# Designing an antibody Fv against an endoribonuclease

The target is an endoribonuclease, or possibly one domain of it: MNSHSLPGGAPHLRFINPTGLYDPAPNAYSHVVATAMPSRLVYVSGQGGENDKGQLAPDFGEQVRQALDNVVVALGAADAALADVAKLTVLVVDHNEARLQVWSAALRARWGMRPAPACTLIPVPRLALDGMLVEIEATALCRA

The starting Fv, numbered sequentially along each chain: VH: EVQLLESGGGLVQPGGSLRLSCAASGFTFRYFVMNWVRQAPGKGLEWVSSIKPSGRSIYYADSVKGRFTISRDNSKNTLYLQMNSLRAEDTAVYYCAGDNPDFGKDVWGQGTTVTVSS VL: DIQMTQSPSSLSASVGDRVTITCRSSQREDFYINWYQQKPGKAPKLLIFVADMLQSGVPSRFRGSGSETDFTLTISGLQPEDSATYYCQQVDDSSRTFGGGTKVEIK

Predicted complex (target, then binder):
Amino acid sequence: MNSHSLPGGAPHLRFINPTGLYDPAPNAYSHVVATAMPSRLVYVSGQGGENDKGQLAPDFGEQVRQALDNVVVALGAADAALADVAKLTVLVVDHNEARLQVWSAALRARWGMRPAPACTLIPVPRLALDGMLVEIEATALCRA
Amino acid sequence: EVQLLESGGGLVQPGGSLRLSCAASGFTFRYFVMNWVRQAPGKGLEWVSSIKPSGRSIYYADSVKGRFTISRDNSKNTLYLQMNSLRAEDTAVYYCAGDNPDFGKDVWGQGTTVTVSS
Amino acid sequence: DIQMTQSPSSLSASVGDRVTITCRSSQREDFYINWYQQKPGKAPKLLIFVADMLQSGVPSRFRGSGSETDFTLTISGLQPEDSATYYCQQVDDSSRTFGGGTKVEIK
């Protein structure tokens, strides 16, 4: 099977886009992220866009940026960073392709030139609390 | 205002000890990887030690392993460096620095001078 | 420890010039390279993080690039205030090694 490993990620992770699958780069994700053992596994519960006072901005883009900040804070509690993230699951209320572009731009801004993690985006009718527009779950794989 | 303020530097004889402190204000200290970086007179920057937000992931340059101990107290927003068995080559300005690459943030203190001389 | 070989050790250039500083790592380092500027008597200032991301407030004439073991800081349209010493830094879980530095002087 021919594959294309992306350079520029954390040394312990391999980011792979196999030939024969469409190019995921415009939508800011990788098809595959692999690691070798031993690794330290970190699960981050879904993070909403609430600030440290529990307030939600009405704007989707602002909630996305805040949710990514909250993922960084949560990762830090386990001494992990965005570079360690292998997989994201993104839940979006009232999803459409305009919101896809907002999400993809926010992720790309946060990761810069680094390869993006594997990702599944799921449209949902609503999230746990009124006013939530986005929730981001992360799985990180850190060096042991 | 974002600040890191080092203290505890001074003149010490070879084989002696010093404890450096770094007080943080104006940012959320517990989110940052904290570092000590030193610069000998007329020389370049040399990384000394790092401690991750939890305080449990700690790393040292080979030149200081076994002699220096980094620690942090997140409740007091303070970083520490215990320096034992000091040598003349440890003479430098010691900077306290914090970074979080995922926020694109970087904070440096003004440094505290350590002189190891007979 | 990881070795970071930075070149040149010094350079002299005129206002408006394009200057290039290179940094080579003894190990593969992708997107975990920082660049710092230090003026005499001052603490270092972060310019570029994760190889090519510009720190907030840093002029766009500064650009980072490179991959694997070879990294470059480019200053396009050198200004008088850019007279300083520049350092690359490798960032890894276990180390944060600096290069030897490049002193940039304005003619």
């Amino acid at each position: 099977m021919n594959s294309h490993s992306l350079p520029g990620g954390a040394p312990h992770l391999r980011f792979i886009n196999p030939t024969g699958l469409y190019d995921p780069a415009p939508n800011a994700y990788s098809h595959v992220v692999a690691t070798a053992m031993p690794s330290r596994l970190v699960y981050v519960s879904g993070q909403g866009g609430e600030n440290d006072k529990g307030q939600l901005a009405p704007d989707f883009g602002e909630q996305v940026r805040q949710a990514l900040d909250n993922v960084v804070v949560a990762l830090g509690a386990a001494d992990a960073a965005l570079a360690d993230v292998a997989k994201l699951t993104v839940l979006v209320v009232d999803h459409n392709e305009a919101r896809l572009q907002v999400w993809s731009a926010a992720l790309r801004a946060r990761w810069g030139m680094r390869p993006a993690p594997a990702c599944t985006l799921i449209p949902v009718p609503r999230l746990a609390l009124d006013g939530m527009l986005v929730e981001i779950e992360a799985t990180a794989l850190c060096r042991a | 205002e974002v600040q890191l303020l080092e203290s505890g530097g001074g003149l010490v004889q070879p084989g002696g000890s010093l404890r450096l402190s770094c007080a943080a204000s104006g940012f959320t200290f517990r989110y940052f990887v904290m570092n000590w970086v030193r610069q000998a007179p007329g020389k370049g920057l040399e990384w000394v030690s790092s401690i991750k937000p939890s305080g449990r992931s700690i790393y040292y340059a080979d030149s200081v392993k076994g002699r220096f101990t980094i620690s942090r107290d997140n409740s007091k927003n303070t970083l520490y460096l215990q320096m034992n068995s000091l040598r003349a080559e440890d003479t430098a300005v010691y900077y306290c620095a914090g970074d979080n690459p995922d926020f694109g943030k970087d904070v440096w203190g003004q440094g505290t001078t350590v002189t190891v001389s007979s | 420890d990881i070795q970071m070989t930075q070149s040149p050790s010094s350079l002299s250039a005129s206002v408006g010039d394009r200057v290039t500083i290179t940094c080579r790592s003894s190990q593969r380092e992708d997107f975990y390279i920082n660049w710092y500027q230090q003026k005499p008597g001052k603490a270092p200032k972060l310019l570029i993080f994760v190889a090519d991301m510009l720190q907030s407030g840093v002029p766009s004439r500064f650009r980072g690039s490179g991959s694997e073991t070879d990294f470059t800081l480019t200053i396009s349209g050198l200004q008088p205030e850019d007279s300083a010493t520049y350092y690359c830094q490798q960032v890894d879980d276990s180390s944060r090694t600096f290069g030897g530095g490049t002193k940039v002087e304005i003619k």

All structures and outcomes here are computed predictions, untested by experiment.

## 1. VH Ser54Gly

VH Ser54, in CDR-H2, hydrogen-bonds to the target's loop residue Asp79 through both side chain and backbone. Is glycine here enhancing, neutral or detrimental?

Strongly detrimental, by prediction, and no reliable pose emerges. Glycine has no hydroxyl to offer the carboxylate, and it may also loosen the loop. The starting design remains the template, the best so far.

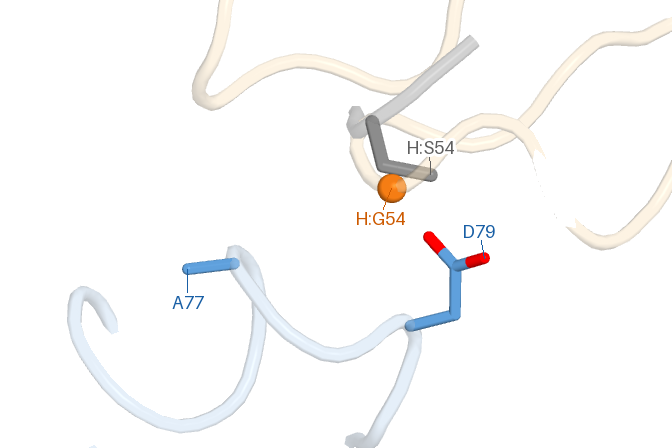
VH Ser54Gly near Ala77 and Asp79, with the old side chain gray, the new one orange and target residues blue. These views use one predicted model apiece and draw its polar contacts as dashes; only those that persist from model to model count as bonds in the text.

## 2. VH Ser54Lys and VL Phe31Thr

Besides VH Ser54, this candidate alters VL Phe31, which rests against the target's Gly8, Met113 and Arg114. Does the pair improve the binder?

It appears not: predicted binding worsens sharply, and the pose is uncertain. Either change could be responsible, though both candidates lacking the serine fare badly, suggesting that Asp79 favors a small hydrogen-bond donor here.

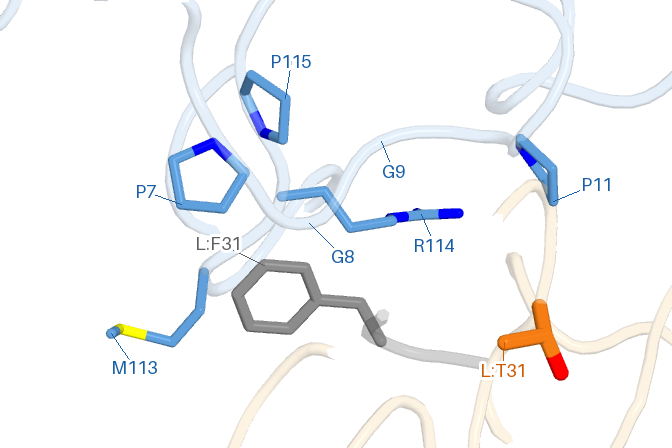
VL Phe31Thr, laid onto the template's pose, near Gly8, Met113 and Arg114.

## 3. VH Asp102Leu and VL Tyr32His

VH Asp102, in CDR-H3, touches the target's Val72 and Leu82, hydrogen-bonds to the Leu82 backbone and forms a salt bridge with Arg114. VL Tyr32 lies against target Ala83. What would you anticipate from leucine and histidine?

A steep predicted decline, with no dependable pose. Leucine can make neither of the aspartate's polar interactions, a plausible cause, but the histidine may contribute too.

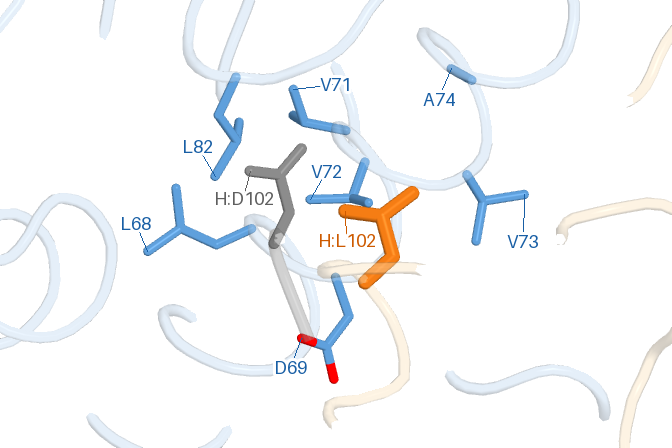
VH Asp102Leu, laid onto the template's pose, near Val72, Val73 and Leu82.

## 4. VL Asp30Ser and VL Phe31Asn

In CDR-L1, Asp30 touches the target's Gly8 and hydrogen-bonds to its backbone, while Phe31 meets Gly8, Met113 and Arg114. How does this candidate compare with the template?

It probably outperforms it, and becomes the new template. VL Ser30 now touches target Ala10, VL Asn31 touches Gly8, and VL Glu68 reaches Pro7. Small, neutral side chains may fit this glycine- and proline-rich loop better, though neither change can be credited alone.

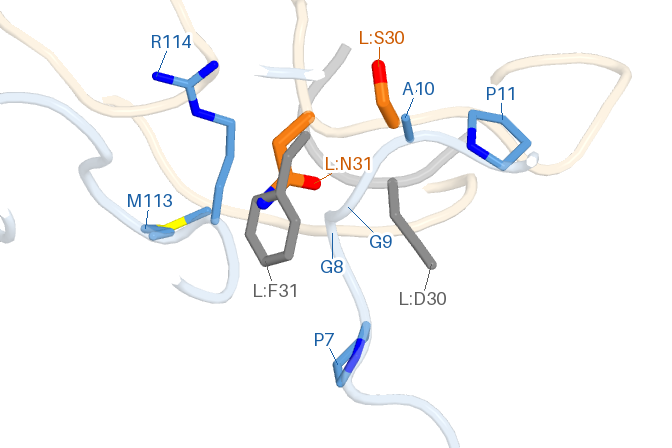
VL Asp30Ser and Phe31Asn beside Pro7, Gly8 and Ala10.

## 5. VH Pro53Asp and VL Tyr32Phe

VH Pro53 only grazes the target's Gly76 and Asp79. VL Tyr32 now lies against Ala83 and Arg114, hydrogen-bonding to Arg114 and the Ala83 backbone. Do these changes reduce binding?

Yes, the predicted loss is large, and no trustworthy pose is found. Phenylalanine lacks the bonding hydroxyl, and aspartate brings negative charge near Asp79. Either or both could explain it.

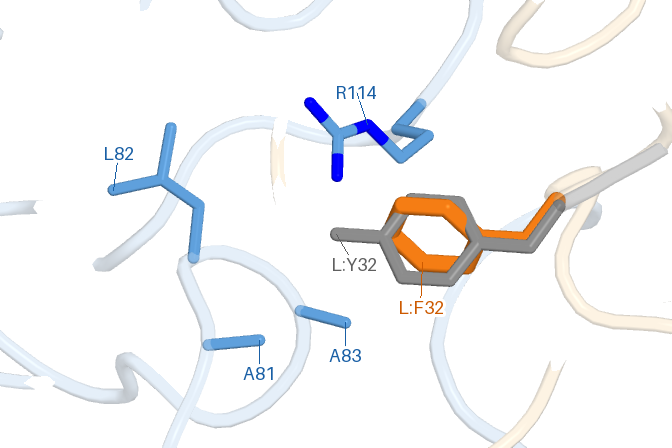
VL Tyr32Phe, laid onto the template's pose, near Ala83 and Arg114.

## 6. VL Asp92Asn

VL Asp92, in CDR-L3, just brushes the target's Arg143. Is removing its charge enhancing, neutral or detrimental?

Neutral in the prediction, so the template stays. Asparagine finds no steady partner. Elsewhere VL Tyr32 gains contacts with target Ala81 and Leu82, while VH Lys52 loses a hydrogen bond and VL Asn31 leaves Gly8. The aspartate presumably contributes little.

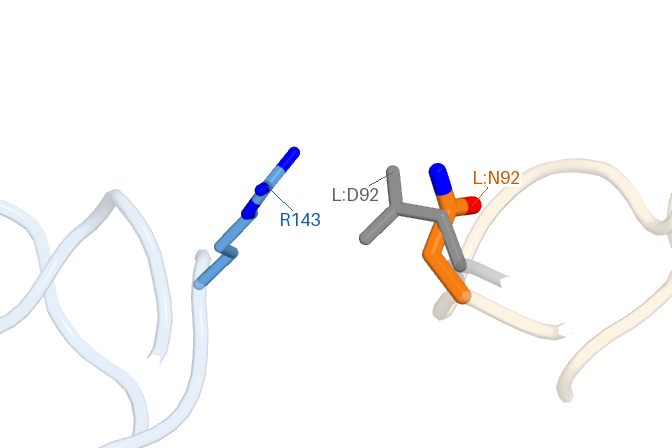
VL Asp92Asn near Arg143.

## 7. VL Val50Leu

VL Val50, in CDR-L2, sits against the target's Arg114. Is the binder improved by a larger aliphatic side chain?

It appears not; predicted binding hardly moves, and valine stays. Leucine makes the same contact, so its extra carbon seems to add nothing useful.

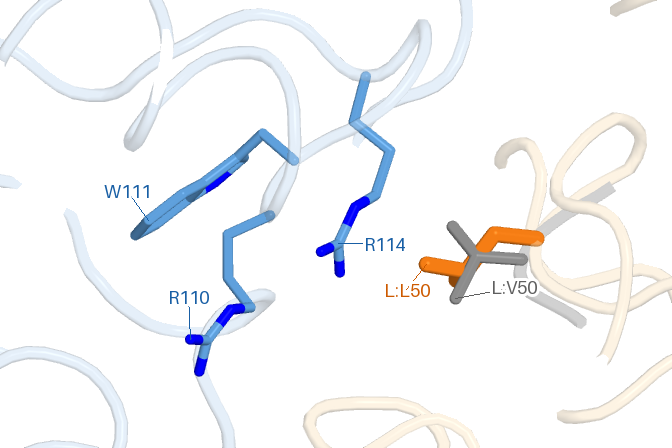
VL Val50Leu near Arg110, Trp111 and Arg114.

## 8. VH Lys52Ser

VH Lys52 lies against the target's Asp79 and hydrogen-bonds to its backbone. What outcome would you expect from serine?

A decline in predicted binding, so lysine is kept. Serine still touches and hydrogen-bonds to Asp79, but VH Ser57 loses its packing there. VH Arg56 gains a salt bridge with Asp79 while approaching the like-charged target Arg40. Perhaps a short side chain supports this site less well.

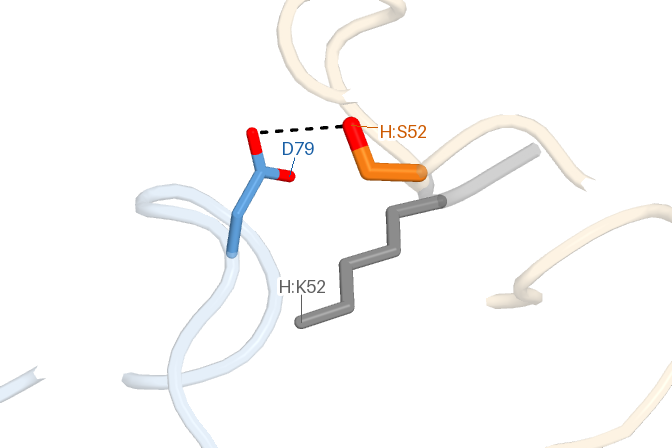
VH Lys52Ser beside Asp79.

## 9. VH Lys52Tyr

Now the same lysine, with its packing and hydrogen bond at target Asp79, gives way to an aromatic ring. How does this compare with the template?

It probably matches it, and is not carried forward. Tyrosine covers Asp79 without the hydrogen bond, while VL Tyr32 adds contacts with target Ala81 and Leu82. Taken with serine, this suggests that size matters more here than positive charge.

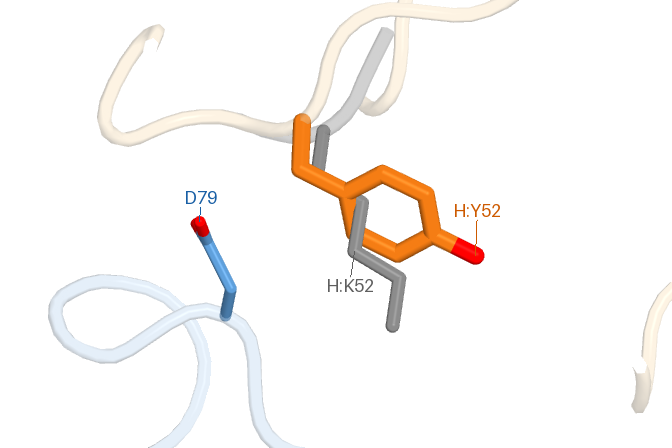
VH Lys52Tyr beside Asp79.

## 10. VH Arg56Thr

VH Arg56 makes only glancing contact with the target's Asp79. Does threonine reduce binding?

No, predicted binding holds, and the template is unchanged. Threonine is equally peripheral. An opposite charge nearby evidently need not contribute much.

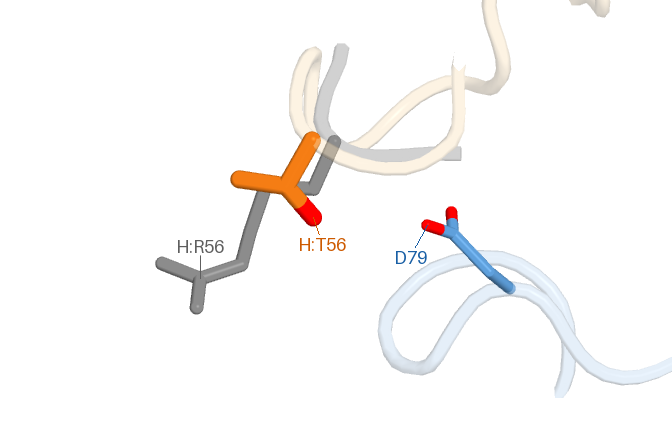
VH Arg56Thr near Asp79.

## 11. VH Tyr31Trp and VL Asn31Asp

VH Tyr31, in CDR-H1, rests on Val73 in a target helix, and VL Asn31 touches target Gly8. Is this pair enhancing, neutral or detrimental?

Neutral, as modelled, and neither change is kept. Tryptophan retains the Val73 contact, while aspartate only skims Gly8. Both may be tolerated, or small effects may cancel.

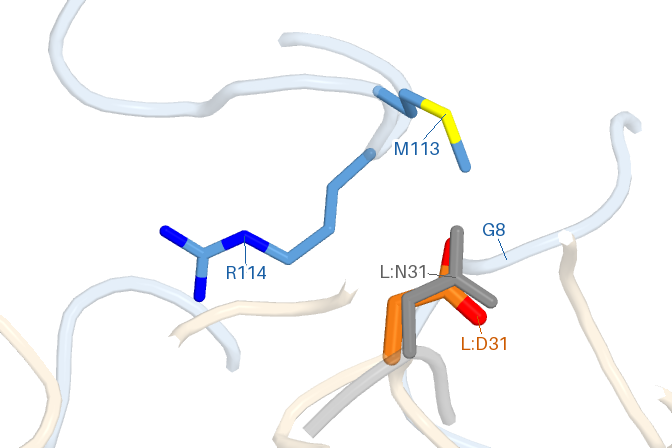
VL Asn31Asp near Gly8, Met113 and Arg114.

## 12. VL Ser30Arg and VL Asn31Arg

VL Ser30 and Asn31 meet the target's Ala10 and Gly8, respectively. Do two arginines improve the binder?

It appears not; predicted binding becomes far worse. VL Arg30 barely reaches target Gly9 and Pro11, and VL Arg31 shifts onto Pro11. VH Lys52 and VL Tyr32 lose their hydrogen bonds to the Asp79 and Ala83 backbones. The added bulk and charge may displace the binder, so the smaller residues stay.

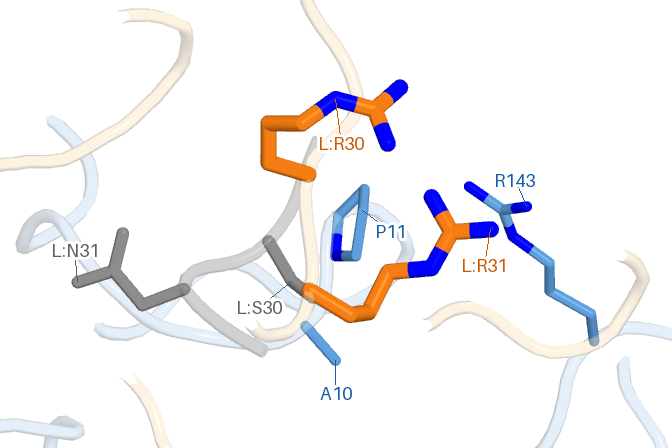
VL Ser30Arg and Asn31Arg near Ala10, Pro11 and Arg143, with the old binder laid onto the new pose.

## 13. VH Tyr31Arg

VH Tyr31 has the target's Val73 as its partner. What would you anticipate from arginine?

Essentially no predicted change, and tyrosine stays. Arginine also lies against Val73, probably using its aliphatic stem. Tyrosine, tryptophan and arginine all make this contact, so a long side chain seems sufficient.

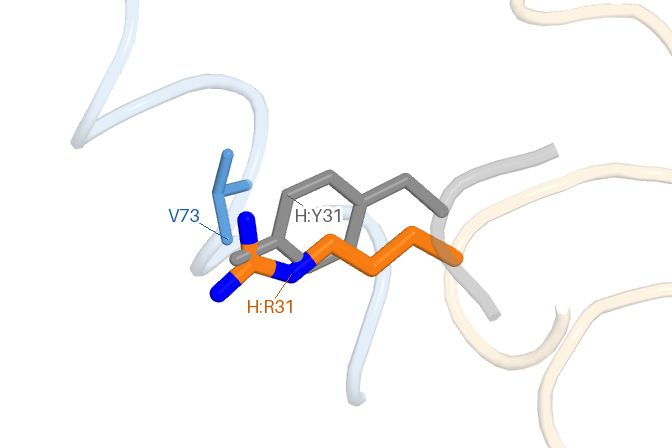
VH Tyr31Arg beside Val73.

## 14. VH Phe103Leu

VH Phe103, in CDR-H3, covers Asp69, Val72 and Val73 on the target helix. How does leucine compare?

It probably outperforms the template, and is carried forward. Leucine keeps Asp69 and Val72 but gives up Val73. VL Arg28, Asn31 and Tyr32 gain contacts with target Pro11, Arg114 and Ala81, respectively, and VL Asp93 moves away from the like-charged Asp84. A smaller hydrophobic group may let the whole Fv settle more comfortably.

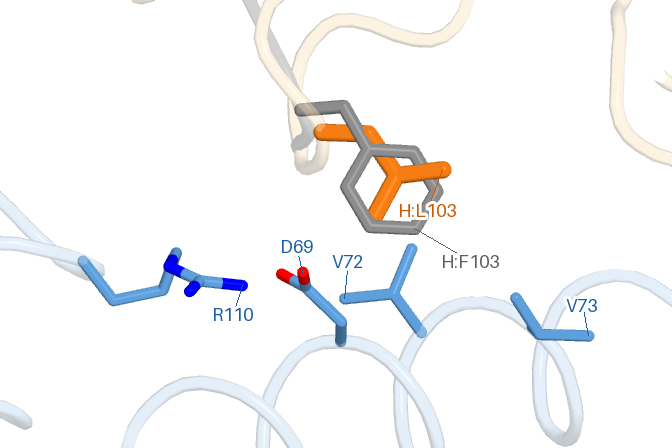
VH Phe103Leu against Asp69, Val72 and Val73.

## 15. VH Pro53Gln

VH Pro53 scarcely meets the target's Gly76 and Asp79. Does glutamine reduce binding?

No, it is predicted to increase it, and joins the template. Glutamine packs against Gly76, and its backbone hydrogen-bonds to Asp79, as the VH Ser57 backbone now does too. Proline has no backbone NH, so supplying one without adding negative charge likely helps. VL Asn31 also gains a backbone bond with target Gly8, although some light-chain packing is lost and VL Asp93 again approaches Asp84.

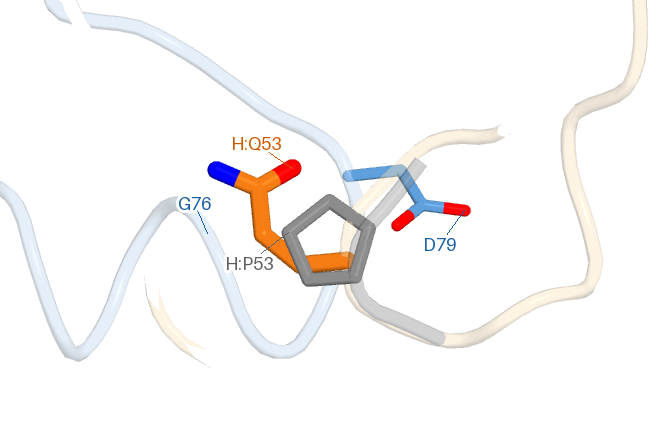
VH Pro53Gln beside Gly76 and Asp79.

## 16. VL Asp92Glu

In this template, VL Asp92 forms a salt bridge with the target's Arg143. Is lengthening it to glutamate enhancing, neutral or detrimental?

Neutral, by prediction, so aspartate stays. Glutamate loses the bridge and merely brushes target Pro11, while VL Asn31 loses its packing on Gly8. As the earlier asparagine suggested, this position seems to matter little.

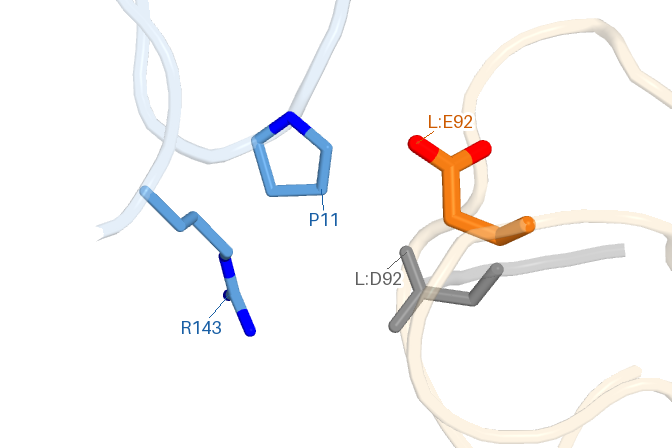
VL Asp92Glu near Pro11 and Arg143.

## What the target wants from a binder

The best design is candidate 15, carrying VH Pro53Gln and Phe103Leu with VL Asp30Ser and Phe31Asn. It is predicted to bind far better than the start, with a confidently modelled interface.

Its sequence is: VH: EVQLLESGGGLVQPGGSLRLSCAASGFTFRYFVMNWVRQAPGKGLEWVSSIKQSGRSIYYADSVKGRFTISRDNSKNTLYLQMNSLRAEDTAVYYCAGDNPDLGKDVWGQGTTVTVSS VL: DIQMTQSPSSLSASVGDRVTITCRSSQRESNYINWYQQKPGKAPKLLIFVADMLQSGVPSRFRGSGSETDFTLTISGLQPEDSATYYCQQVDDSSRTFGGGTKVEIK

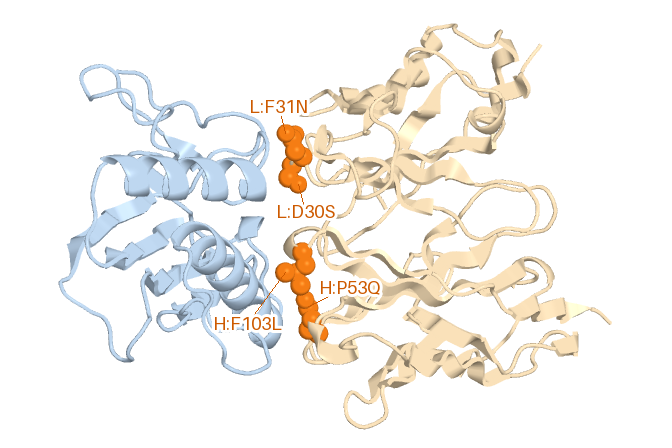
The final complex, with the target pale blue, the binder pale orange and side chains differing from the start as orange spheres.

The predictions favor surrounding the target's Asp79 with hydrogen-bond donors: serines at VH 54 and 57, and glutamine with its backbone NH at VH 53, supported by a large side chain at VH 52. Against the target's Asp69 and Val72, they prefer leucine to phenylalanine at VH 103. Beside Gly8 and Ala10, they favor small polar residues at VL 30 and 31.

VH Asp102 and VL Tyr32 appear worth preserving for their bonds to target Arg114 and the Leu82 and Ala83 backbones, although each is replaced only alongside another change. VH 31, VH 56, VL 50 and VL 92 tolerate the substitutions tried, without predicted gain.

The predictions argue against removing VH Ser54, shrinking VH 52 to serine, placing paired arginines at VL 30 and 31 and, less certainly, putting an acidic side chain at VH 53 next to the target's Asp79.